Engineer: How does a binder grip a stretch of beta sheet where oily side chains lie among charged ones and backbone groups need hydrogen-bond partners? That is the problem on this Hsp20 family protein from a Candidatus Bathyarchaeota archaeon, and our binder is a nanobody.

The target sequence is MKEPEPLIDIFQNGDNIMVVAELKGFRKENIKARVEKRRLVLSANAHGRSYHKILSLPKAVVPESMRMAYKNGVVEIILKKAIEAKAIKELAG

The starting nanobody is DVQLVESGGGLVQPGGSLRLSCAASGRSFSSLAMGWFRQAPGKEREFVVAILSDGETWDAVSLEGRFTISRDNAKNTVYLQINSLRPEDTAVYYCASLNRKDLYGLSLARVYDYWGQGTLVTVSS

Modelled complex:
């Protein structure tokens, strides 16, 4: 039952955060990701196997920007960094 | 067919800085994405930072922005500036090239086409 944790990489540029996880043995429809500001919840569930991980992100992200690909046992999730609320207020004012 | 040679490694003190170089030979350097990876003894090769052909950079979040990549297309060279060095940064640092424009697999060592032989960075404890 206890599997080694999959390898996870988080990397970024100026506008985006990329999360890469090796999750072999699942199908894309078995993999779910959701984001809450600076947290990414990654889970996968198939008969006989389950995976659940909460990841801290370096910045808040726009949840609607999330895109996910699953290829060759690797999940890639890209998220756009959120614009700070302070900056939005200054533009509105 | 690209050949990559790293240089600039050595012994440094914690909190110090070091600049590594990777000289590339062969064709089409300006069209390549270039990356730096590192490998500590007994561990798997770890992504550090990459620069795309258009100059956009991507860096590993776990390294807290202490690693900066740059390129000089006139000299066919990429650089890795390492700041605020820590003992856990001790590793062999590898330069690698990827002949693609997209982001898929940028952090995955197995997708890079050519590799240098590495340069050792030792940070005293």
């Amino acid at each position: 039952m206890k599997e080694p944790e999959p390898l996870i990489d988080i990397f970024q540029n100026g506008d985006n955060i990329m999360v890469v996880a090796e999750l072999k043995g699942f199908r894309k429809e078995n993999i779910k990701a959701r984001v809450e500001k600076r947290r990414l919840v990654l889970s996968a569930n198939a008969h006989g196997r389950s995976y659940h991980k909460i990841l801290s992100l370096p910045k808040a992200v726009v949840p609607e920007s999330m895109r996910m690909a699953y290829k060759n046992g690797v999940v890639e999730i890209i998220l756009k960094k959120a614009i700070e609320a302070k900056a939005i207020k200054e533009l509105a004012g | 067919d690209v050949q990559l040679v790293e240089s600039g490694g050595g012994l440094v003190q914690p909190g110090g800085s070091l600049r590594l170089s990777c000289a590339a030979s062969g064709r089409s350097f300006s069209s390549l994405a270039m990356g730096w990876f590192r490998q500590a003894p007994g561990k798997e090769r770890e992504f550090v930072v990459a620069i795309l052909s258009d100059g956009e950079t991507w860096d590993a979040v776990s390294l807290e922005g202490r690693f900066t990549i740059s390129r000089d297309n006139a000299k066919n060279t990429v650089y890795l500036q390492i700041n605020s060095l820590r003992p856990e940064d001790t590793a062999v640092y590898y330069c690698a090239s990827l002949n693609r424009k997209d982001l898929y697999g940028l952090s995955l060592a197995r997708v890079y086409d050519y590799w240098g032989q590495g340069t050792l960075v030792t940070v005293s404890s």

Analyst: All structures and outcomes here come from computation rather than experiment. Numbering runs sequentially along each chain, not by an antibody scheme. Every swap is in the binder, and target residues are identified as such. Each design is compared with the parent, meaning the best design so far.

Engineer: D59 in CDR2 pairs its backbone with that of target Q12. Y104 in CDR3 hydrogen-bonds to the backbone of target K71 and rests against target K71 and E76. Does D59Y+Y104K enhance binding?

Analyst: No, it reduces predicted binding, and the parent stays. The model cannot place this design reliably. Lysine may be unwelcome beside target K71, but the two swaps cannot be judged separately.

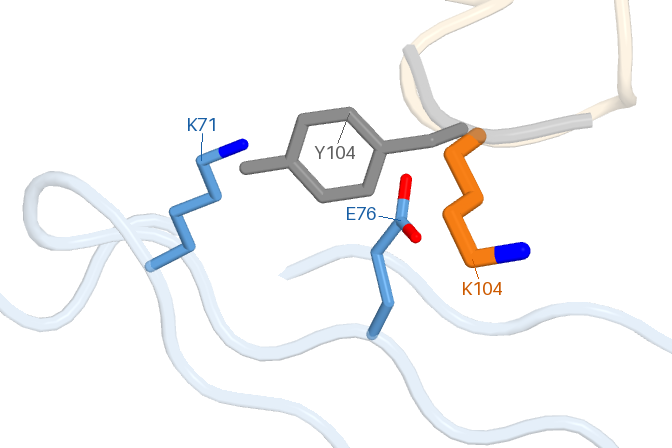
Y104K is shown with the variant laid onto the parent's pose, the old side chain in gray, the new in orange, and target K71 and E76 in blue. These views use one predicted model apiece and draw its polar contacts as dashes; the text follows the consensus of the predictions, so the two can differ.

Engineer: S31 in CDR1 has no lasting contact with the target. How does S31T look for binding?

Analyst: Unremarkable, with predicted binding about the same, so it is not kept. Threonine makes no steady contact either, and its extra methyl probably has nothing to engage.

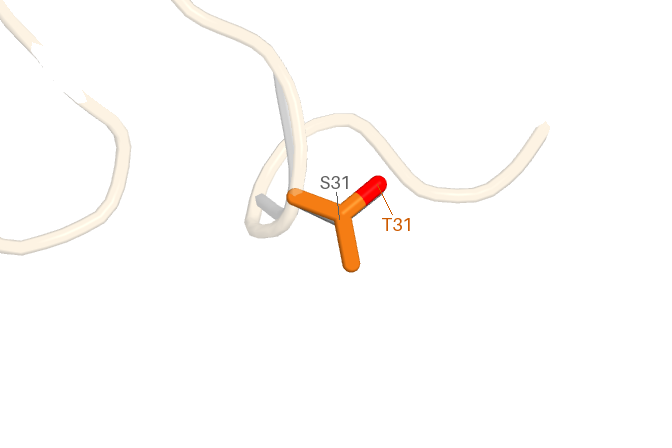
S31T is shown with no target residue near enough to draw.

Engineer: G105 in CDR3 hydrogen-bonds through its backbone to target E76. Up, down or flat: how does G105Y affect binding?

Analyst: Down, in the prediction. No dependable bound arrangement emerges. The loop may need glycine's small size or backbone freedom here.

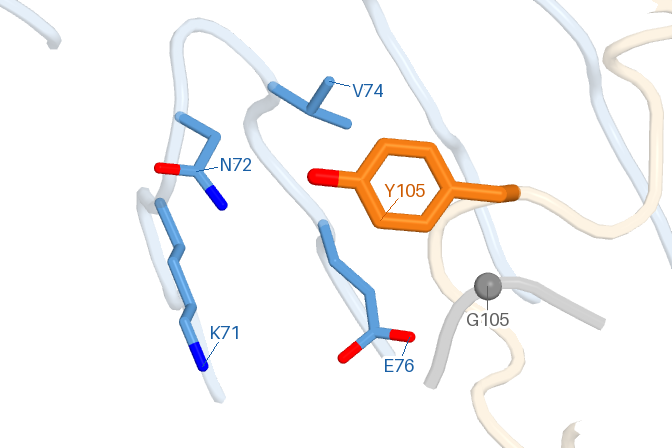
G105Y is shown with target K71, N72, V74 and E76.

Engineer: Neither S28 in CDR1 nor Y112 in CDR3 touches the target consistently. Does S28T+Y112W enhance binding?

Analyst: Yes, it enhances predicted binding, and this design becomes the parent. Neither new residue holds a target contact, so their contacts do not explain the gain. An effect on loop shape is possible, and neither swap can be credited alone.

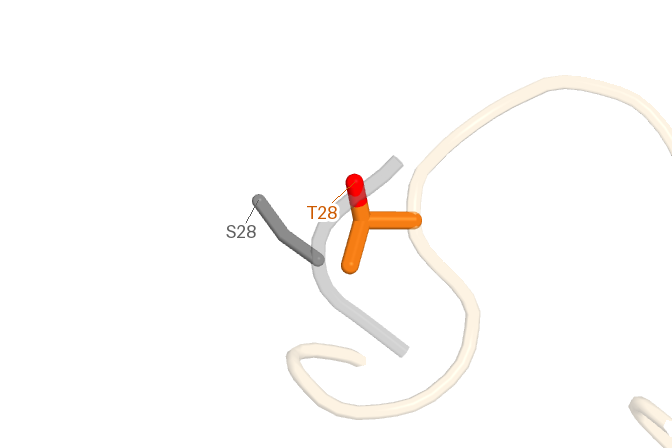
S28T is shown, with the target too distant to draw.

Engineer: D59 has that backbone-to-backbone hydrogen bond with target Q12. How does D59E look?

Analyst: Unremarkable: computed binding is essentially unchanged, and the parent keeps D59. Glutamate makes the same bond, which probably cares little about a slightly longer side chain.

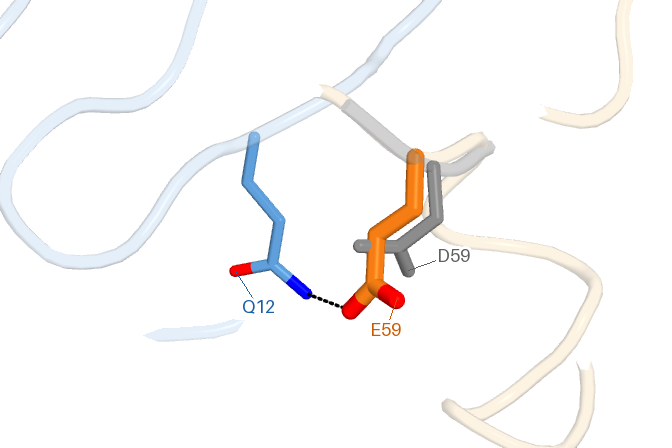
D59E is shown beside target Q12.

Engineer: In this parent, Y104 hydrogen-bonds to the backbones of target K71 and V74, and lies against both and target E76. Up, down or flat for Y104Q?

Analyst: Down, with a large predicted loss. The design has no trustworthy placement on the target. Glutamine can form hydrogen bonds, but it probably cannot replace a broad ring that covers the strands while holding a hydroxyl at their backbone.

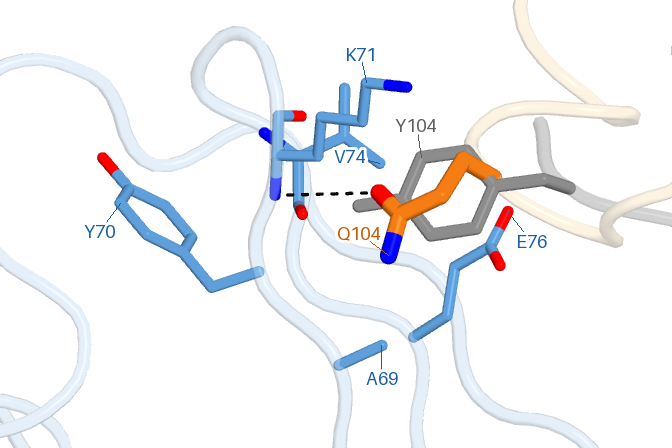
Y104Q is shown with target A69, Y70, K71, V74 and E76.

Engineer: S107 in CDR3 hydrogen-bonds to target D9 and sits against target D9 and F11. Does S107Y enhance binding?

Analyst: No, modelled binding weakens. Tyrosine meets target F11 and V20 but gives up target D9. Binder A60 gains contact with target F11 while binder L106 loses it, and binder L108 leaves target V20 and V74. The ring seems to cost a polar bond and displace its neighbours.

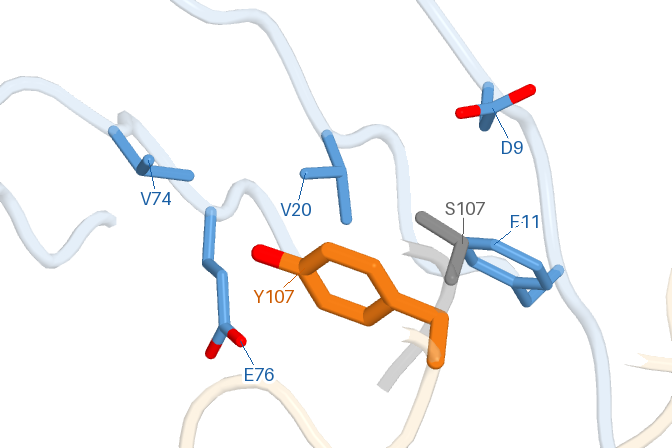
S107Y is shown among target D9, F11, V20, V74 and E76.

Engineer: E56 in CDR2 hydrogen-bonds to target N13. How does E56D look?

Analyst: Promising: predicted binding improves, and the swap joins the parent. Aspartate keeps the hydrogen bond and also nestles against target N13. Being one methylene shorter, it may offer the same carboxylate with a closer fit and less flexibility to lose.

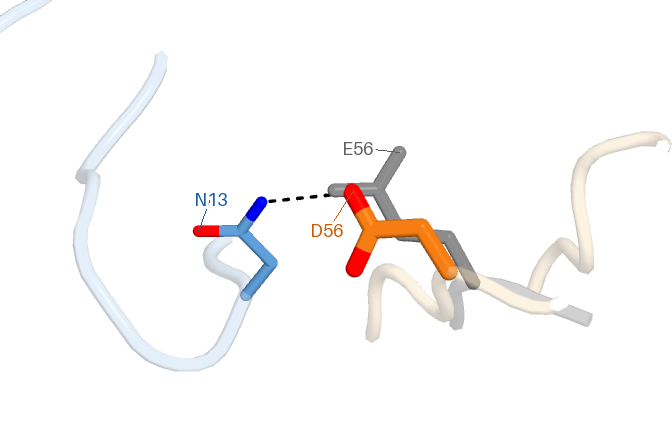
E56D is shown beside target N13.

Engineer: L103 in CDR3 leans on target M18. Y104 now bonds to the backbone of target K71 and contacts target K71 and E76. Up, down or flat for L103A+Y104I?

Analyst: Down, as computed. Alanine loses target M18. Isoleucine touches target A69, Y70, K71, V74 and E76 but makes no hydrogen bond. Binder D102 gains a salt bridge to target K71 and binder R110 a bond to the backbone of target N72, while binder L106 leaves target F11. The new contacts apparently cannot repay the losses, though either swap could be responsible.

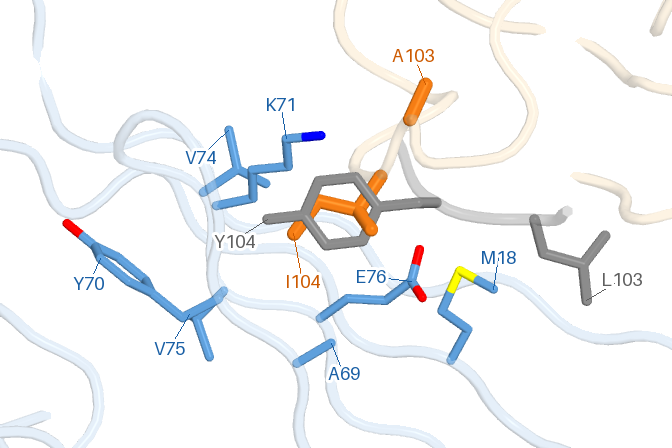
L103A+Y104I is shown with target residues including M18, K71, V74 and E76.

Engineer: D56 bonds to and rests on target N13, and Y104 has those same contacts with target K71 and E76. Does D56T+Y104F enhance binding?

Analyst: No, it is predicted to reduce binding. Threonine only grazes target N13. Phenylalanine lies against target K71, V74 and E76 but has no hydroxyl for the backbone bond. Binder T57 gains a backbone hydrogen bond to target N13, binder L108 trades target V20 and V74 for target L7, and binder L106 loses target F11. Each swap removes a hydrogen bond, so both may contribute.

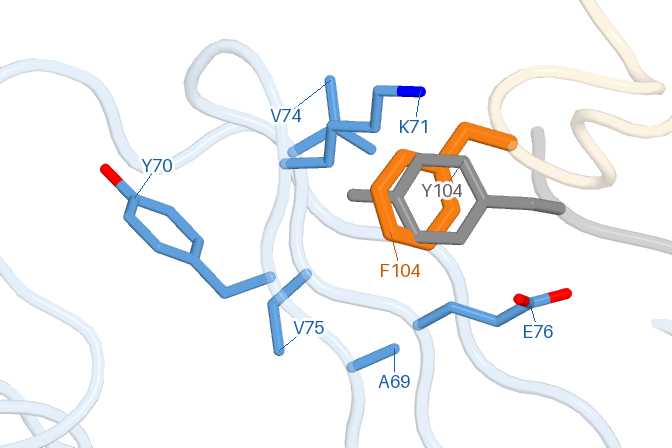
Y104F is shown with target A69, Y70, K71, V74, V75 and E76.

Engineer: R110 in CDR3 forms a salt bridge with target E22. How does R110K look?

Analyst: Unremarkable, with expected binding about level, so R110 stays. Lysine keeps the charge but finds no stable partner on the target. That suggests the bridge adds little, as is common when water competes for charged groups.

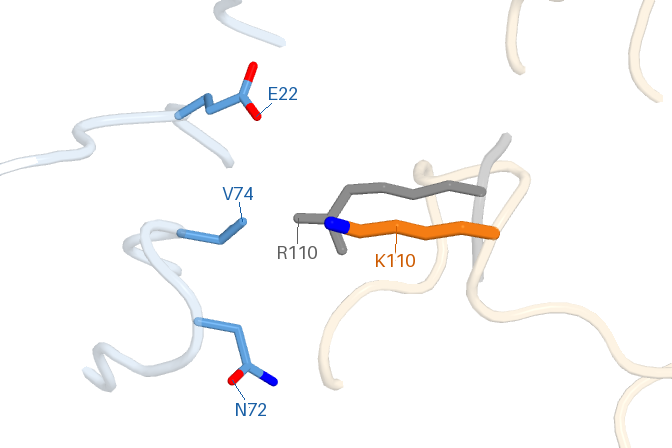
R110K is shown with target E22, N72 and V74.

Engineer: Y104 lies along target K71 and E76, bonded to the former's backbone. Up, down or flat for Y104D?

Analyst: Down, by prediction. The binder shifts, and aspartate merely brushes target M18 and E76. Binder W58 loses target N16, binder L103 loses target M18, and binder L108 replaces L106 against target F11. Losing the ring probably hurts, and repulsion from target E76 may add to it.

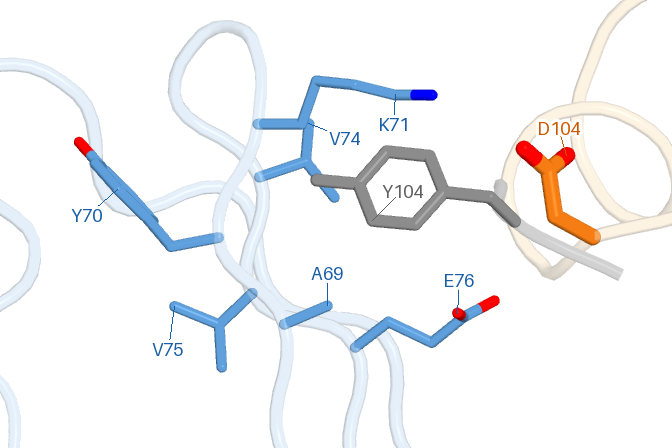
Y104D is shown with target A69, Y70, K71, V74, V75 and E76.

Engineer: T57 in CDR2 only skims target Q12 and N13. Does T57K enhance binding?

Analyst: No, predicted binding is about unaltered, and the parent stands. Lysine has the same faint contacts, so this side chain probably contributes little to the interface.

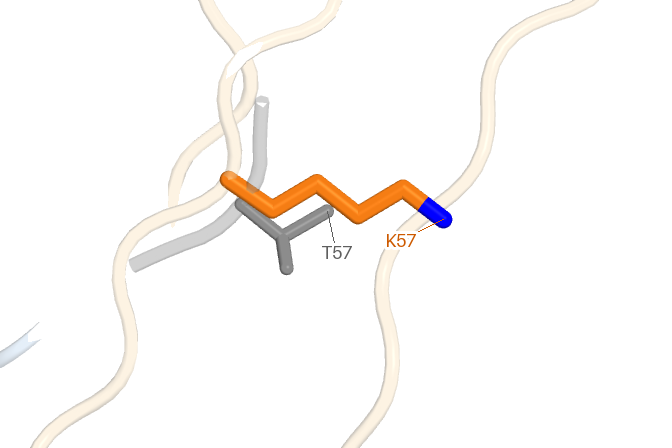
T57K is shown with no target residue close enough to include.

Engineer: L108 in CDR3 sits against target V20 and V74. How does L108N look?

Analyst: Very poor; predicted binding deteriorates sharply. The model settles on no reliable complex. Asparagine is near leucine in size, so the likely trouble is a polar amide facing two valine side chains that cannot hydrogen-bond to it.

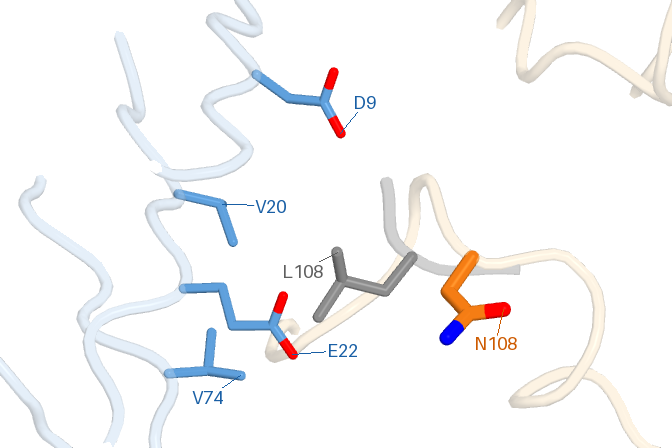
L108N is shown with target D9, V20, E22 and V74.

Engineer: G105 still offers its backbone to target E76. Up, down or flat for G105E?

Analyst: Down, in the model. The backbone bond survives, but binder L106 loses target F11 and binder L108 loses target V20. Charge repulsion could contribute, yet tyrosine also fares worse here, which suggests that a sizeable side chain disturbs the loop.

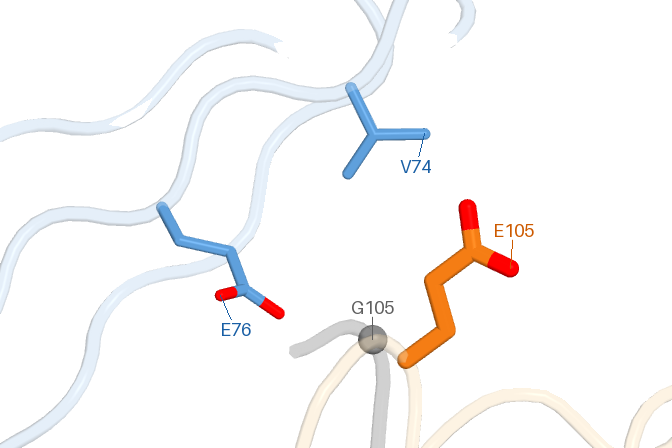
G105E is shown beside target V74 and E76.

Engineer: W58 in CDR2 spreads across target F11, Q12, N13, N16 and M18. Does W58V enhance binding?

Analyst: No, it greatly reduces predicted binding. Valine reaches only target F11. Binder L106 also loses target F11, and binder S107 loses its hold on target D9. A small branched group cannot cover what the indole does, and the effect seems to spread into CDR3.

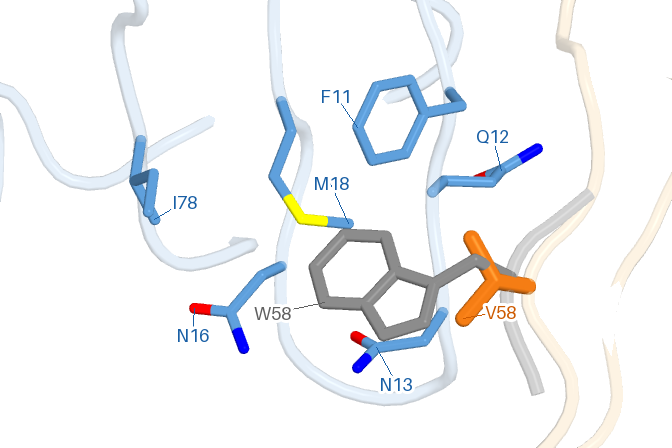
W58V is shown with target F11, Q12, N13, N16, M18 and I78.

Engineer: D56 has its hydrogen bond and close contact with target N13. How does D56F look?

Analyst: Very poor, with a steep fall in computed binding. No credible docking remains. A bulky nonpolar ring cannot supply the carboxylate's hydrogen bond and may crowd this polar loop of the target.

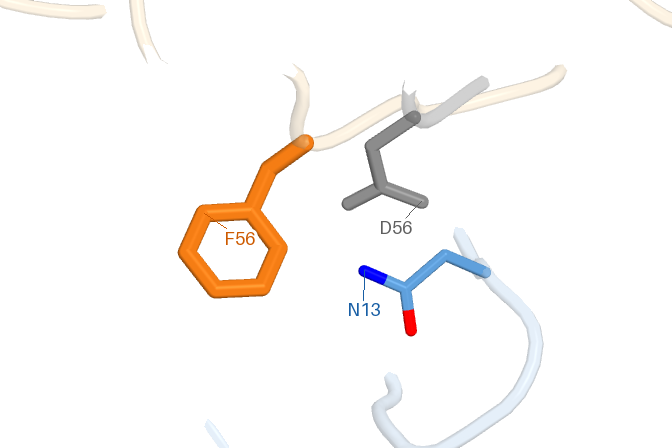
D56F is shown beside target N13.

Engineer: A33 in CDR1 makes no persistent target contact. Up, down or flat for A33H?

Analyst: Up, as predicted, and the swap is carried forward. Histidine has no steady target contact itself. However, binder Y104 gains a hydrogen bond to the backbone of target A69 and binder L108 reaches target E22, while binder L103 leaves target M18. The histidine may act indirectly by adjusting how CDR3 sits.

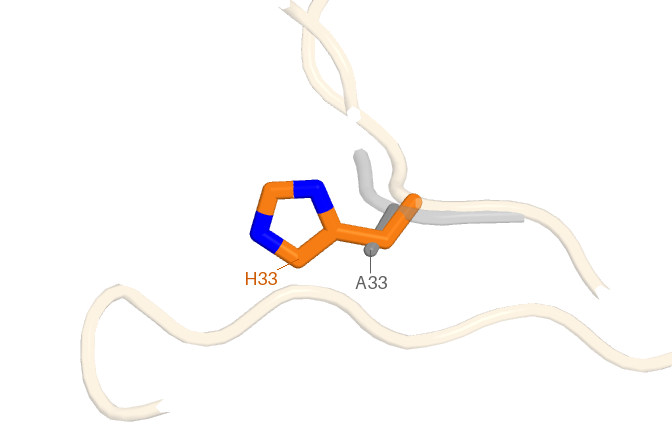
A33H is shown with no target residue within drawing range.

Engineer: Which design is best overall?

Analyst: The one carrying S28T+A33H+E56D+Y112W. It is predicted to bind far better than the start, and its interface is modelled with confidence.

Its sequence is DVQLVESGGGLVQPGGSLRLSCAASGRTFSSLHMGWFRQAPGKEREFVVAILSDGDTWDAVSLEGRFTISRDNAKNTVYLQINSLRPEDTAVYYCASLNRKDLYGLSLARVWDYWGQGTLVTVSS

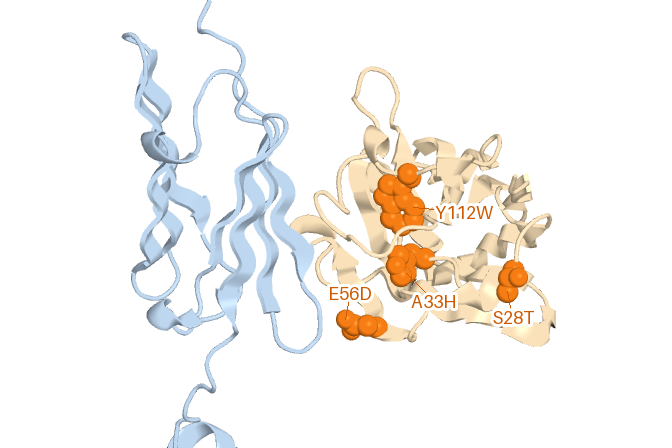
The whole final complex is shown with the target in pale blue, the binder in pale orange, and the side chains that differ from the start as orange spheres.

Engineer: What does this target want from a binder?

Analyst: The predictions favor backbone pairing supported by well-fitted side chains. Binder D59 and V61 pair with the backbones of target Q12 and I10, while binder F47, W58, V61 and L106 gather around target F11. On the binder, they favor a broad aromatic at 58, a short acid at 56 for target N13, and tyrosine at 104, whose ring and hydroxyl suit the strands around target K71. Further along CDR3, they favor glycine at 105, a small hydrogen-bonding residue at 107 for target D9, and a hydrophobic one at 108 for target V20 and V74.

They argue against bulk at binder positions 56, 105 and 107, polarity at 108, shrinking W58 and replacing Y104. The swaps tried at 31, 57, 59 and 110 make little predicted difference. Residues outside the contact surface also deserve attention, since A33H and the pair S28T+Y112W improve predicted binding without steadily touching the target.